# Reading an antibody interface on an archaeal exosome protein, one mutation at a time

The target is an exosome protein from *Thermosphaera aggregans*, possibly just one domain of it. The exosome is a complex that trims and degrades RNA. The binder is an antibody Fv, a heavy-chain variable domain (H:) paired with a light-chain one (L:).

Target: MASSREDKRRVVVKSVEVTTSCHSTEDCEKVRTALLNLLPKTLHSDVKISAETLHGFYGNRILLMKTETTNGDLLLKHLAESLSETEKSILSASFKLRYDARTGRLYLRFSKQDAYMGSLRLLDSDDVVKVVVHFSNAKREEEVKTLLRQIGLIR

Starting binder, VH then VL: VH: QVQLVESGGGVVKPGGSLRVSCVVSGFTFSGYEMHWVRQAPGKGLEWVSSISSDGSYTNYAESVKGRFTISRDNAKNSLYLQMNSLRAEDTAVYYCAREELSLPSSNLLDPWGQGTLVTVSS VL: QAVVTQPPSVSGAPGQRVIISCTGSGSNGVGGFSVHWYQQLPGTAPKLLIYGNNKRLSGVPDRFSGSKSGTSASLAITGLQAEDEADYYCQSSDLRDRLVFGGGTKLTVL

A model of the two together, with the target as the first chain:
């Protein structure tokens, strides 16, 4: 396994999935705006948001909104430009809790309310905008951290 | 009426493989995330795996990662758990459960199936 | 990965009040995430009692109540009855949407 350069290819962002839910008590156009604000404005006109109706425990309708992009490096740069230094420090300190090394996936959670208002704030709660970053060639956690430092998302 | 029915449990030797299934009815299966939870005899509940409504995302407990594979067939209203390289500690009742969304919470499991017993014994 | 701890057993006489604690460790177990409570009667599948920290499932007696503060959650059962004898599990989740169950608490009605 002291192998070819192809076996040790650099980490890349394969895709990013952004999901949130609109509960029956919420304005779904505002929730849609919150989801869109996770993406750079240059992608807004081309983004496709799928919507799927789910049934809550009391039979209430819940609208699951999801989009996925292969322009994940642009999305991560948008996050790096939008997050405060405090938020980046929180992400850096909690990276091991958010990153699954076996699947190469990073899990981020953002306040729906702040996202609707146009700012991005990490929020470790149930009712959030979820971002799942899928990395290719991500065999070691430190390789992912190196990429994220280069982007400016962590310290 | 909502029903979750597990099947495919049985006795298997260590290192062997087994596939358990869960057939659902009474709800739109393709609209829900699904979970496997297991319970060793006389022990507590242990979350095993989950799969998104369209099957595009899966998640696993560390204890089973690399050995177990969750999958679903929405056309057949069926959830599966392929278990490979089985060990004695995998002996448990395996429950399928539906993830239910409620304000303001998520990762709520309701309902659960009756379970199917997997015994890993030499 | 988050760890959720429950006492292995509690007991009470009929009519008494018991409290089952659920305590998270790590940065994200019980903390910012909702806690759900399940009852498991002997030989049966778990059944949801309390969801979203403090909301009772329809049909659950109001003598069952849930609460959460910080990294600790509690299930309280007042007016204890013989049929309450069961195992009780709290459940939370982590930042990667993995579910975390407490170890379970056996309630014995004396």

Nothing here was tested at the bench: the structures are computed, and so is every verdict on binding. Binder numbering runs sequentially along each chain.

## The site

The modelled site combined strands and loops. In the starting design, the heavy chain covered target residues Leu54 to Phe57 and reached Arg105 and Tyr107. The light chain covered Leu97 to Asp100, Arg109 and the loop from Asp124 to Asp126. Greasy and aromatic patches therefore sat beside charges of both signs. Each candidate below was built on the best design so far, called the parent.

## L:R96I

L:Arg96, in CDR-L1's neighbor CDR-L3, lay across target residues Leu97 to Asp100 and Tyr107. It also formed a salt bridge with Asp100 and bonded to the backbone of Tyr99. The mutation replaced it with isoleucine.

Seemingly, the L:R96I variant's predicted affinity for the target was higher than the parent's, and the mutation was kept. L:Ile96 still covered Arg98, Asp100 and Tyr107, without the polar bonds. Perhaps a greasy side chain was cheaper to bury here than a charged one.

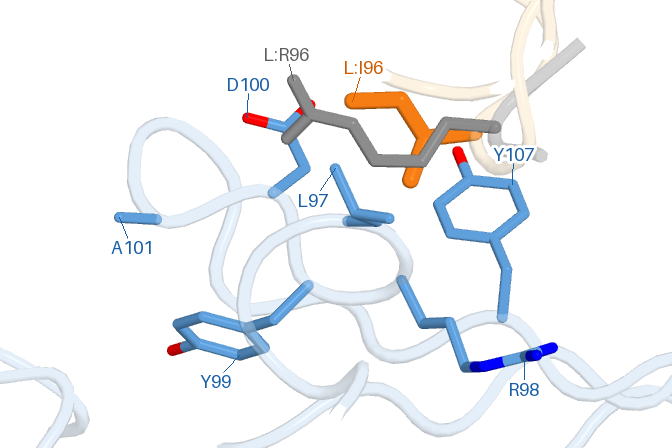
L:R96I, with the old side chain in gray, the new one in orange and target residues including Arg98, Asp100 and Tyr107 in blue. Each close-up shows one of several predicted models, with close polar atoms joined by dashes; some don't hold up in repeat predictions, and the text doesn't count them.

## L:S34N, L:L95E and L:R98E

This candidate changed three light-chain positions. L:Ser34 in CDR-L1 hydrogen-bonded to Asp126 through both backbone and side chain. In CDR-L3, L:Leu95 covered Leu97, Arg98 and Asp124, while L:Arg98 formed a salt bridge with Asp100.

With all three in place, the binder was predicted to underperform the parent by a wide margin, so none was kept. The model could not settle on a reliable bound arrangement, leaving no new contacts to interpret. Two added acids near Asp100 and Asp124 may have brought repulsion, but the trio was never separated.

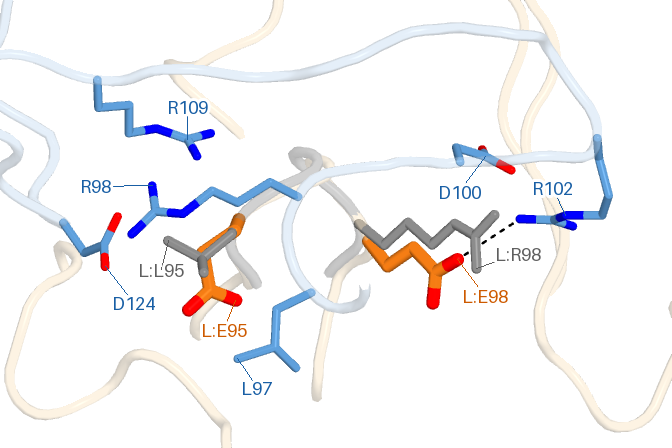
L:L95E and L:R98E, with target residues including Arg98, Asp100 and Asp124.

## H:L101Y and H:L108P

Both mutations fell in CDR-H3. H:Leu101 rested against target Leu54; H:Leu108 had no steady contact.

Consider H:L101Y with H:L108P, a pair predicted to improve binding. Both were carried forward. H:Tyr101 kept Leu54 and added a backbone-to-backbone hydrogen bond with Gly56, while H:Pro108 now met Phe57. Extra nonpolar contact with Phe57 may have helped, though the pair leaves the credit shared.

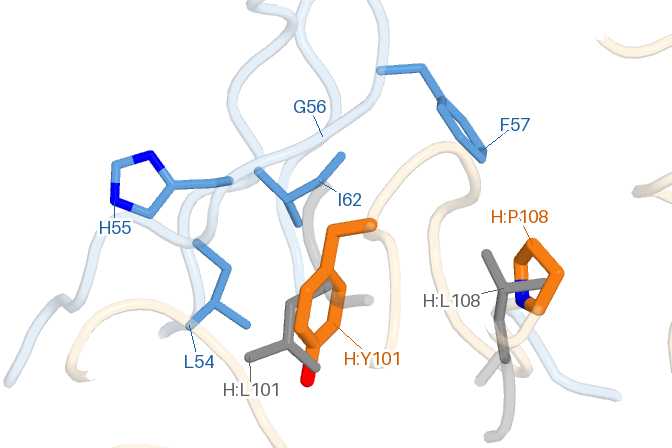
H:L101Y and H:L108P, with target residues including Leu54, Gly56 and Phe57.

## H:G31K, H:L103D and H:S105G

H:Gly31 in CDR-H1 had no steady contact. In CDR-H3, H:Leu103 grazed His23 and Ile62, and H:Ser105 touched Asp126 and bonded to its backbone.

Variant H:G31K, H:L103D, H:S105G, scored against the target: a predicted gain in affinity. All three joined the parent. H:Asp103 bonded to His23 and Ser24 and lay against His23 and Ile62. H:Lys31 came only loosely near Glu52. H:Gly105 gave up its bond, but neighboring H:Ser106 now bonded to Asp126 through backbone and side chain. A polar residue plausibly suits His23 and Ser24 better than leucine, but no single mutation can claim the gain.

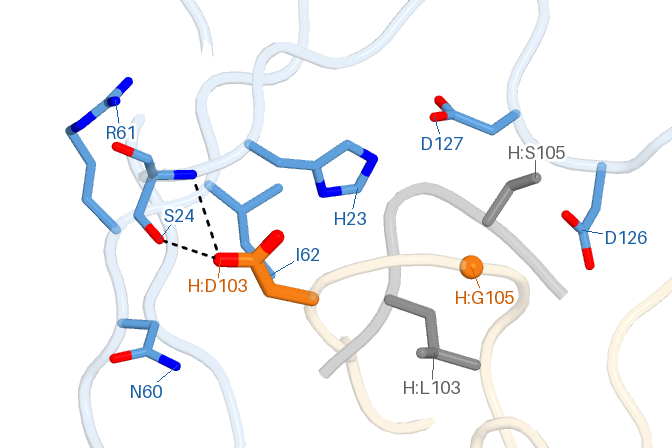
H:L103D and H:S105G, with target residues including His23, Ser24, Ile62 and Asp126.

## L:S58L and L:L95S

L:Ser58 in CDR-L2 only brushed Tyr58. L:Leu95 covered Leu97, Arg98 and Asp124, and its backbone bonded to Arg109.

Here's the takeaway for L:S58L with L:L95S: predicted binding deteriorated, and the parent stood. L:Leu58 settled against Tyr58. L:Ser95 kept the Arg109 bond and gained one to the backbone of Leu97, but lost its packing. The smaller, polar serine may have left that patch underfilled, although L:Gly32's backbone bond to Ser125 vanished too.

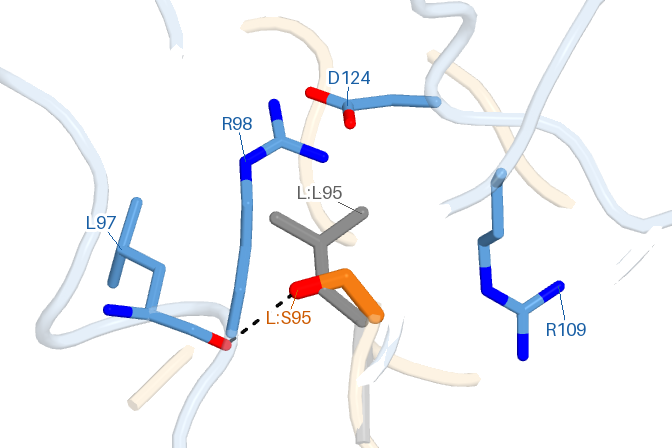
L:L95S, with target residues Leu97, Arg98, Arg109 and Asp124.

## H:D103E

This single mutation lengthened the CDR-H3 acid that bonded to His23 and Ser24 and rested against His23 and Ile62.

Seemingly, the H:D103E variant's predicted affinity was about the same as the parent's, so aspartate stayed. H:Glu103 exchanged the His23 bond for one to Asn60, kept bonding to Ser24 and still lay against His23 and Ile62. The longer acid apparently found equivalent partners.

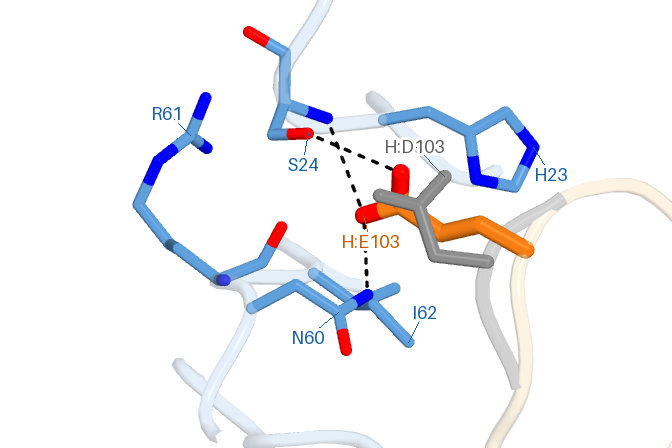
H:D103E, with target residues including His23, Ser24, Asn60 and Ile62.

## H:Y101H, H:D103S and H:D110M

All three lay in CDR-H3. H:Tyr101 rested on Leu54, H:Asp103 held His23 and Ser24, and H:Asp110 skimmed Phe57.

With these mutations in place, the binder appeared to match the parent in predicted affinity; none was adopted. H:His101 stayed on Leu54. H:Ser103 kept the His23 bond but lost the one to Ser24. H:Met110 now lay against Phe57, a reasonable pairing of nonpolar groups. Any gains and losses within the trio cannot be separated.

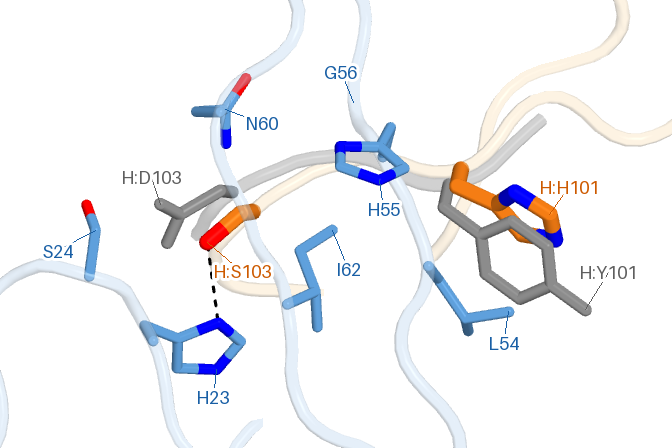
H:D103S and H:Y101H, with target residues including His23, Ser24, Leu54 and Ile62.

## H:Y57S, H:P108F and L:G32L

H:Tyr57 in CDR-H2 bonded to Glu17 and covered Glu17 and Arg105. H:Pro108 touched Phe57, and L:Gly32 in CDR-L1 made a backbone bond to Ser125.

Consider this trio, which was predicted to worsen binding and was set aside. The whole binder shifted. H:Ser57 bonded to Arg105, H:Phe108 lost steady contact, and L:Leu32 merely grazed Asp124. H:Asp103 left His23 and Ser24 for Ser21 and Asp126, ending up near Asp127, another acid. The bulkier residues may have forced the move, but this candidate alone cannot say which.

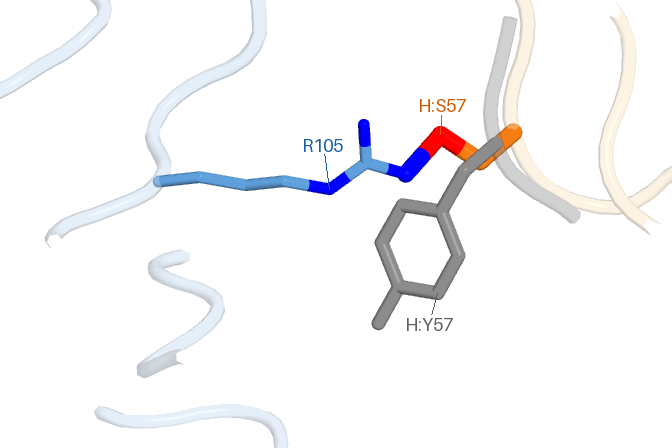
H:Y57S, with the old binder laid onto the new pose and target residue Arg105 shown.

## H:P108F

Here the CDR-H3 proline, which rested against Phe57, was replaced on its own.

Variant H:P108F, scored against the target: a predicted loss in affinity. Proline was retained. H:Phe108 moved to Tyr58, another aromatic residue, but the surroundings changed. H:Asp103 lost Ile62, H:Pro104 lost His23, and H:Ser106 lost its side-chain bond to Asp126. H:Tyr32 gained a bond to the backbone of His55. The larger ring probably disturbed more of the loop than its new contact repaid.

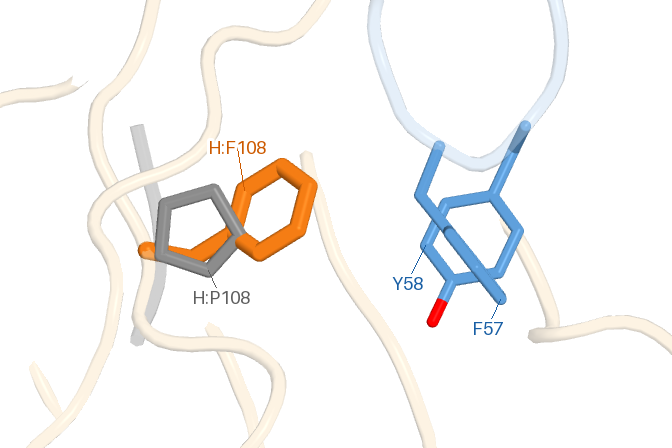
H:P108F, with target residues Phe57 and Tyr58.

## H:D103E, H:P108L and L:L95D

This candidate combined the longer acid at H:103 with leucine in place of H:Pro108, which touched Phe57. It also put aspartate at L:95, where leucine covered Leu97, Arg98 and Asp124.

Here's the takeaway for the three together: predicted binding deteriorated, and the parent was unchanged. H:Glu103 kept only His23, and H:Leu108 had no steady contact. L:Asp95 formed a salt bridge with Arg109 but sat near the like-charged Asp124. H:Ser106 also lost Asp126. That repulsion may have contributed, but the cause remains shared.

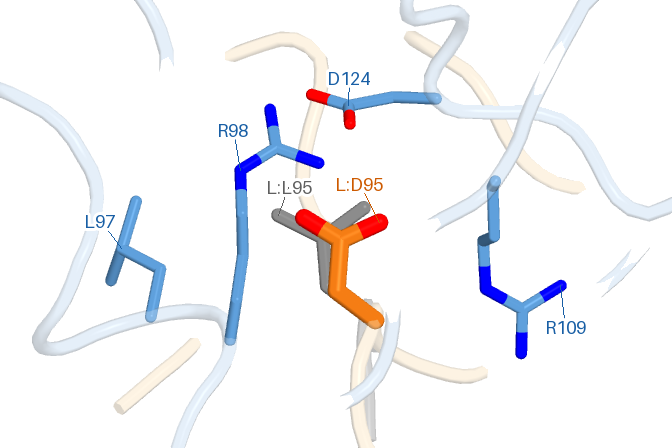
L:L95D, with target residues Leu97, Arg98, Arg109 and Asp124.

## H:Y57W and L:S27N

H:Tyr57 bonded to Glu17 and lay against Glu17 and Arg105. L:Ser27 in CDR-L1 barely reached Leu97.

Seemingly, this double variant's predicted affinity was about the same as the parent's, and neither mutation was kept. H:Trp57 traded Glu17 for Arg105 and Tyr107. L:Asn27 met Asp124, while L:Phe33 lost its contact there. The broad aromatic surface of tryptophan may have offset the missing Glu17 bond.

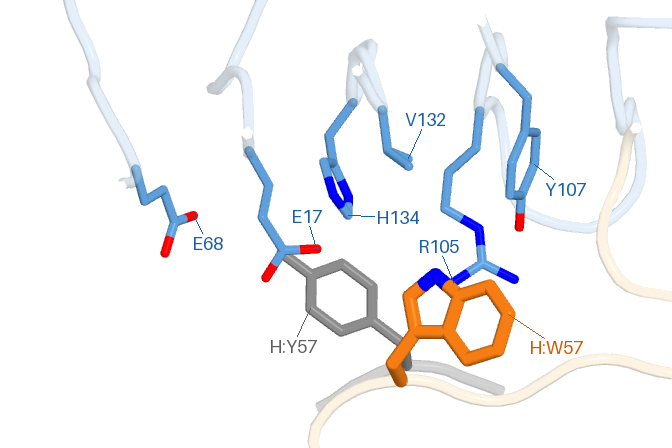
H:Y57W, with target residues including Glu17, Arg105 and Tyr107.

## H:S106D, L:F33D and L:D94T

H:Ser106 in CDR-H3 bonded to Asp126 through backbone and side chain. L:Phe33 in CDR-L1 covered Arg109 and Asp124 to Asp126. L:Asp94 in CDR-L3 grazed Arg109.

With this trio in place, the binder was predicted to underperform the parent severely, and it was dropped. The pose shifted, and none of the three new residues held a steady contact. H:Asp103 lost His23 as well. Adding two acids opposite Asp124 and Asp126 probably caused repulsion, though the mutations were not tried separately.

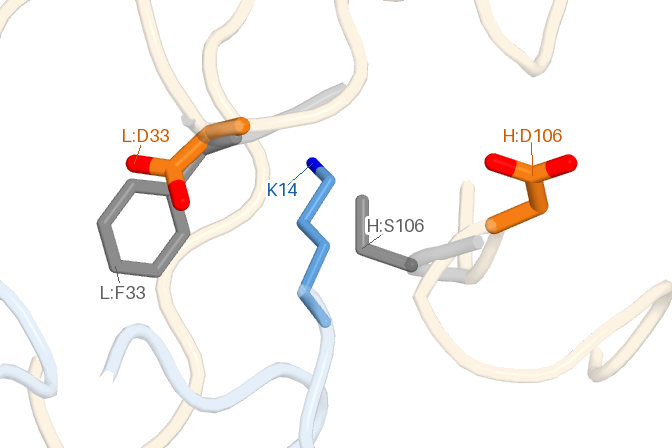
L:F33D and H:S106D, with the old binder laid onto the new pose and target residue Lys14 shown.

## H:Y57F and L:S34N

H:Tyr57 bonded to Glu17 and covered Arg105; L:Ser34 bonded to Asp126 through backbone and side chain.

Consider H:Y57F with L:S34N, which was predicted to leave binding about where it was. The parent remained. H:Phe57 lost the Glu17 bond but covered Arg105, Tyr107 and Val132. L:Asn34 kept only the backbone bond to Asp126. Added nonpolar contact may have balanced the lost polar bonds.

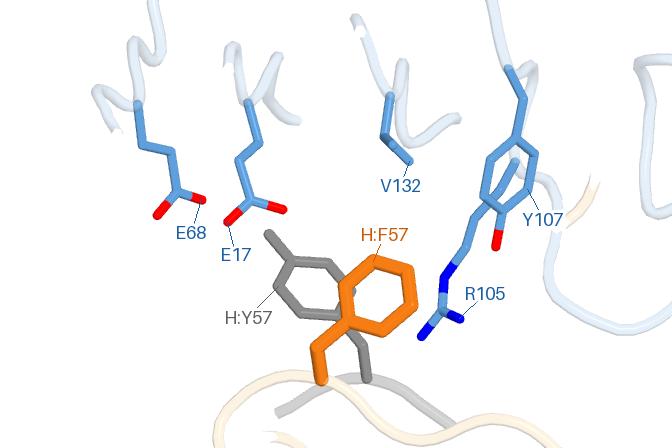
H:Y57F, with target residues including Glu17, Arg105, Tyr107 and Val132.

## H:D110L, L:L57G and L:D94E

H:Asp110 skimmed Phe57, L:Leu57 in CDR-L2 rested against it, and L:Asp94 brushed Arg109.

Variant H:D110L, L:L57G, L:D94E, scored against the target: no clear predicted change in affinity, and no update to the parent. H:Leu110 lay against Phe57 as L:Gly57 and H:Pro108 let go of it. L:Glu94 still only brushed Arg109. One nonpolar contact may have stood in for others.

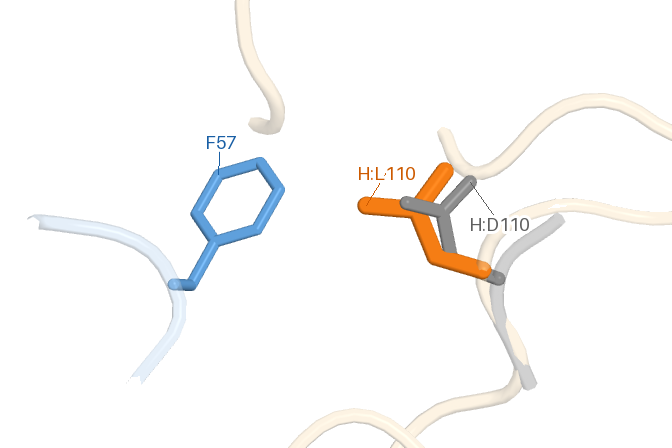
H:D110L, with target residue Phe57.

## H:Y57S

This time serine replaced H:Tyr57 alone, removing the ring that covered Glu17 and Arg105 and the bond to Glu17.

Here's the takeaway for H:Y57S: predicted binding held roughly steady, and tyrosine stayed. H:Ser57 bonded to Arg105. Nearby, H:Glu62 formed a salt bridge with Arg102 and H:Lys31 met Leu54. Those new contacts may have compensated for the missing ring.

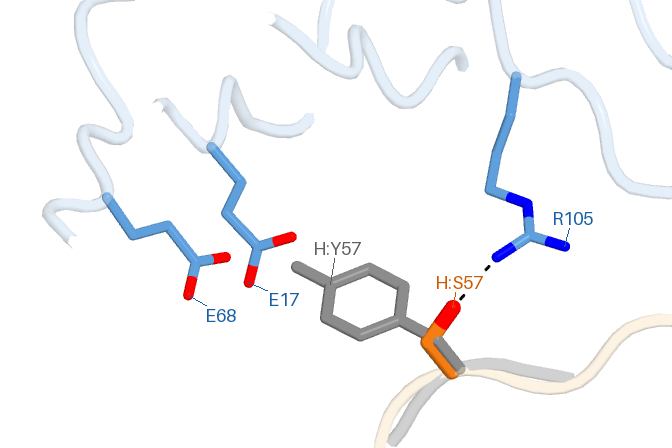
H:Y57S, with target residues Glu17, Glu68 and Arg105.

## H:T58L, L:F33N and L:I96V

H:Thr58 in CDR-H2 made a backbone bond to Arg105. L:Phe33 covered Arg109 and Asp124 to Asp126, and L:Ile96 covered Arg98, Asp100 and Tyr107.

Seemingly, this triple variant's predicted affinity was lower than the parent's, so all three were rejected. H:Leu58 only grazed Thr103. L:Asn33 bonded to Arg109 but lost the wider coverage, while L:Val96 kept the same three partners. H:Lys31 gained a salt bridge with Glu52. Losing the large aromatic at L:33 may have mattered, but the contacts do not isolate a cause.

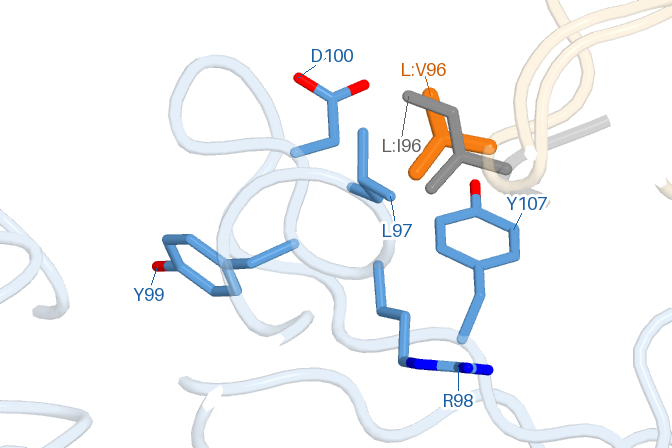
L:I96V, with target residues including Arg98, Asp100 and Tyr107.

## H:G105L

H:Gly105 in CDR-H3 lightly touched His23 and Asp126. Leucine was the only mutation.

With H:G105L in place, the binder appeared to match the parent in predicted affinity, and glycine stayed. H:Leu105 reached Ser21. On the light chain, L:Ser58 gained Tyr58, while L:Phe33 lost Asp124 and L:Gly32 lost Ser125. These scattered exchanges offer no clear reason for the even result.

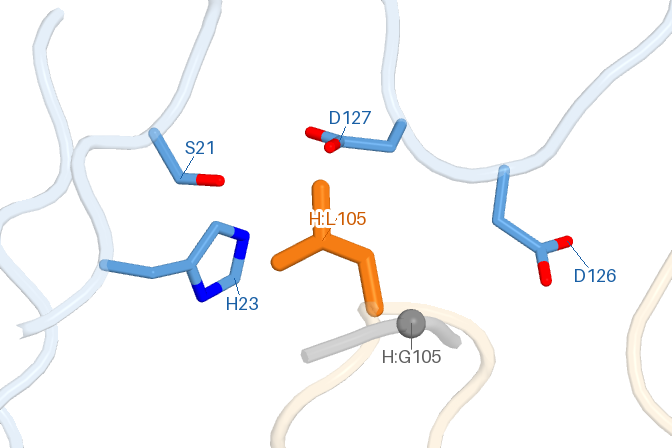
H:G105L, with target residues Ser21, His23, Asp126 and Asp127.

## The final design

The best design was the parent established by H:G31K, H:L103D and H:S105G, which also carried L:R96I, H:L101Y and H:L108P. Its predicted binding was far better than the starting design's.

Final binder, VH then VL: VH: QVQLVESGGGVVKPGGSLRVSCVVSGFTFSKYEMHWVRQAPGKGLEWVSSISSDGSYTNYAESVKGRFTISRDNAKNSLYLQMNSLRAEDTAVYYCAREEYSDPGSNPLDPWGQGTLVTVSS VL: QAVVTQPPSVSGAPGQRVIISCTGSGSNGVGGFSVHWYQQLPGTAPKLLIYGNNKRLSGVPDRFSGSKSGTSASLAITGLQAEDEADYYCQSSDLIDRLVFGGGTKLTVL

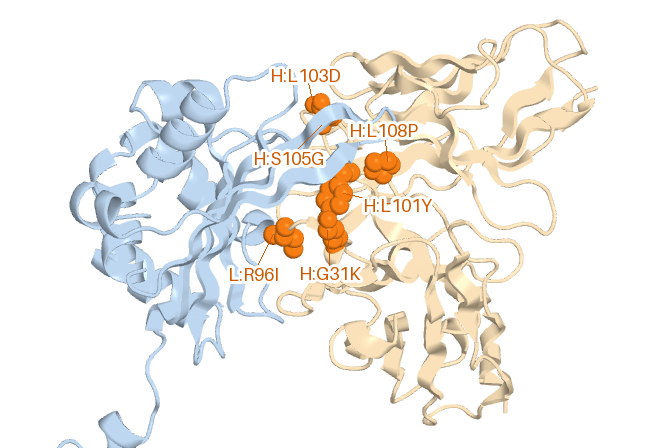
The final complex, with the target in pale blue, the binder in pale orange and side chains that differ from the start as orange spheres.

## What this target wants from a binder

The predictions favor a compact, nonpolar CDR-H3 contact at Phe57. H:Pro108 filled that role, and phenylalanine did worse there even alone. Nearby, H:Tyr101 suited Leu54, though histidine was tolerated in a group.

Around His23 and Ser24, they favor a polar side chain at H:103. Aspartate and glutamate were equivalent in a direct swap, and serine passed in a group. H:Ser106 is worth preserving for its bonds to Asp126. H:57 was forgiving: serine alone matched tyrosine, and phenylalanine and tryptophan held level in pairs.

On the light chain, isoleucine at L:96 beat arginine in a clean comparison. L:Leu95 and L:Phe33 look like useful nonpolar cover, since every candidate replacing either fared worse, though always alongside other mutations. L:Arg98 offers a positive charge to Asp100.

The main things to avoid are extra acids facing Asp100, Asp124 or Asp126, and bulk at H:108. The warning about acids is provisional, because those mutations always came in groups.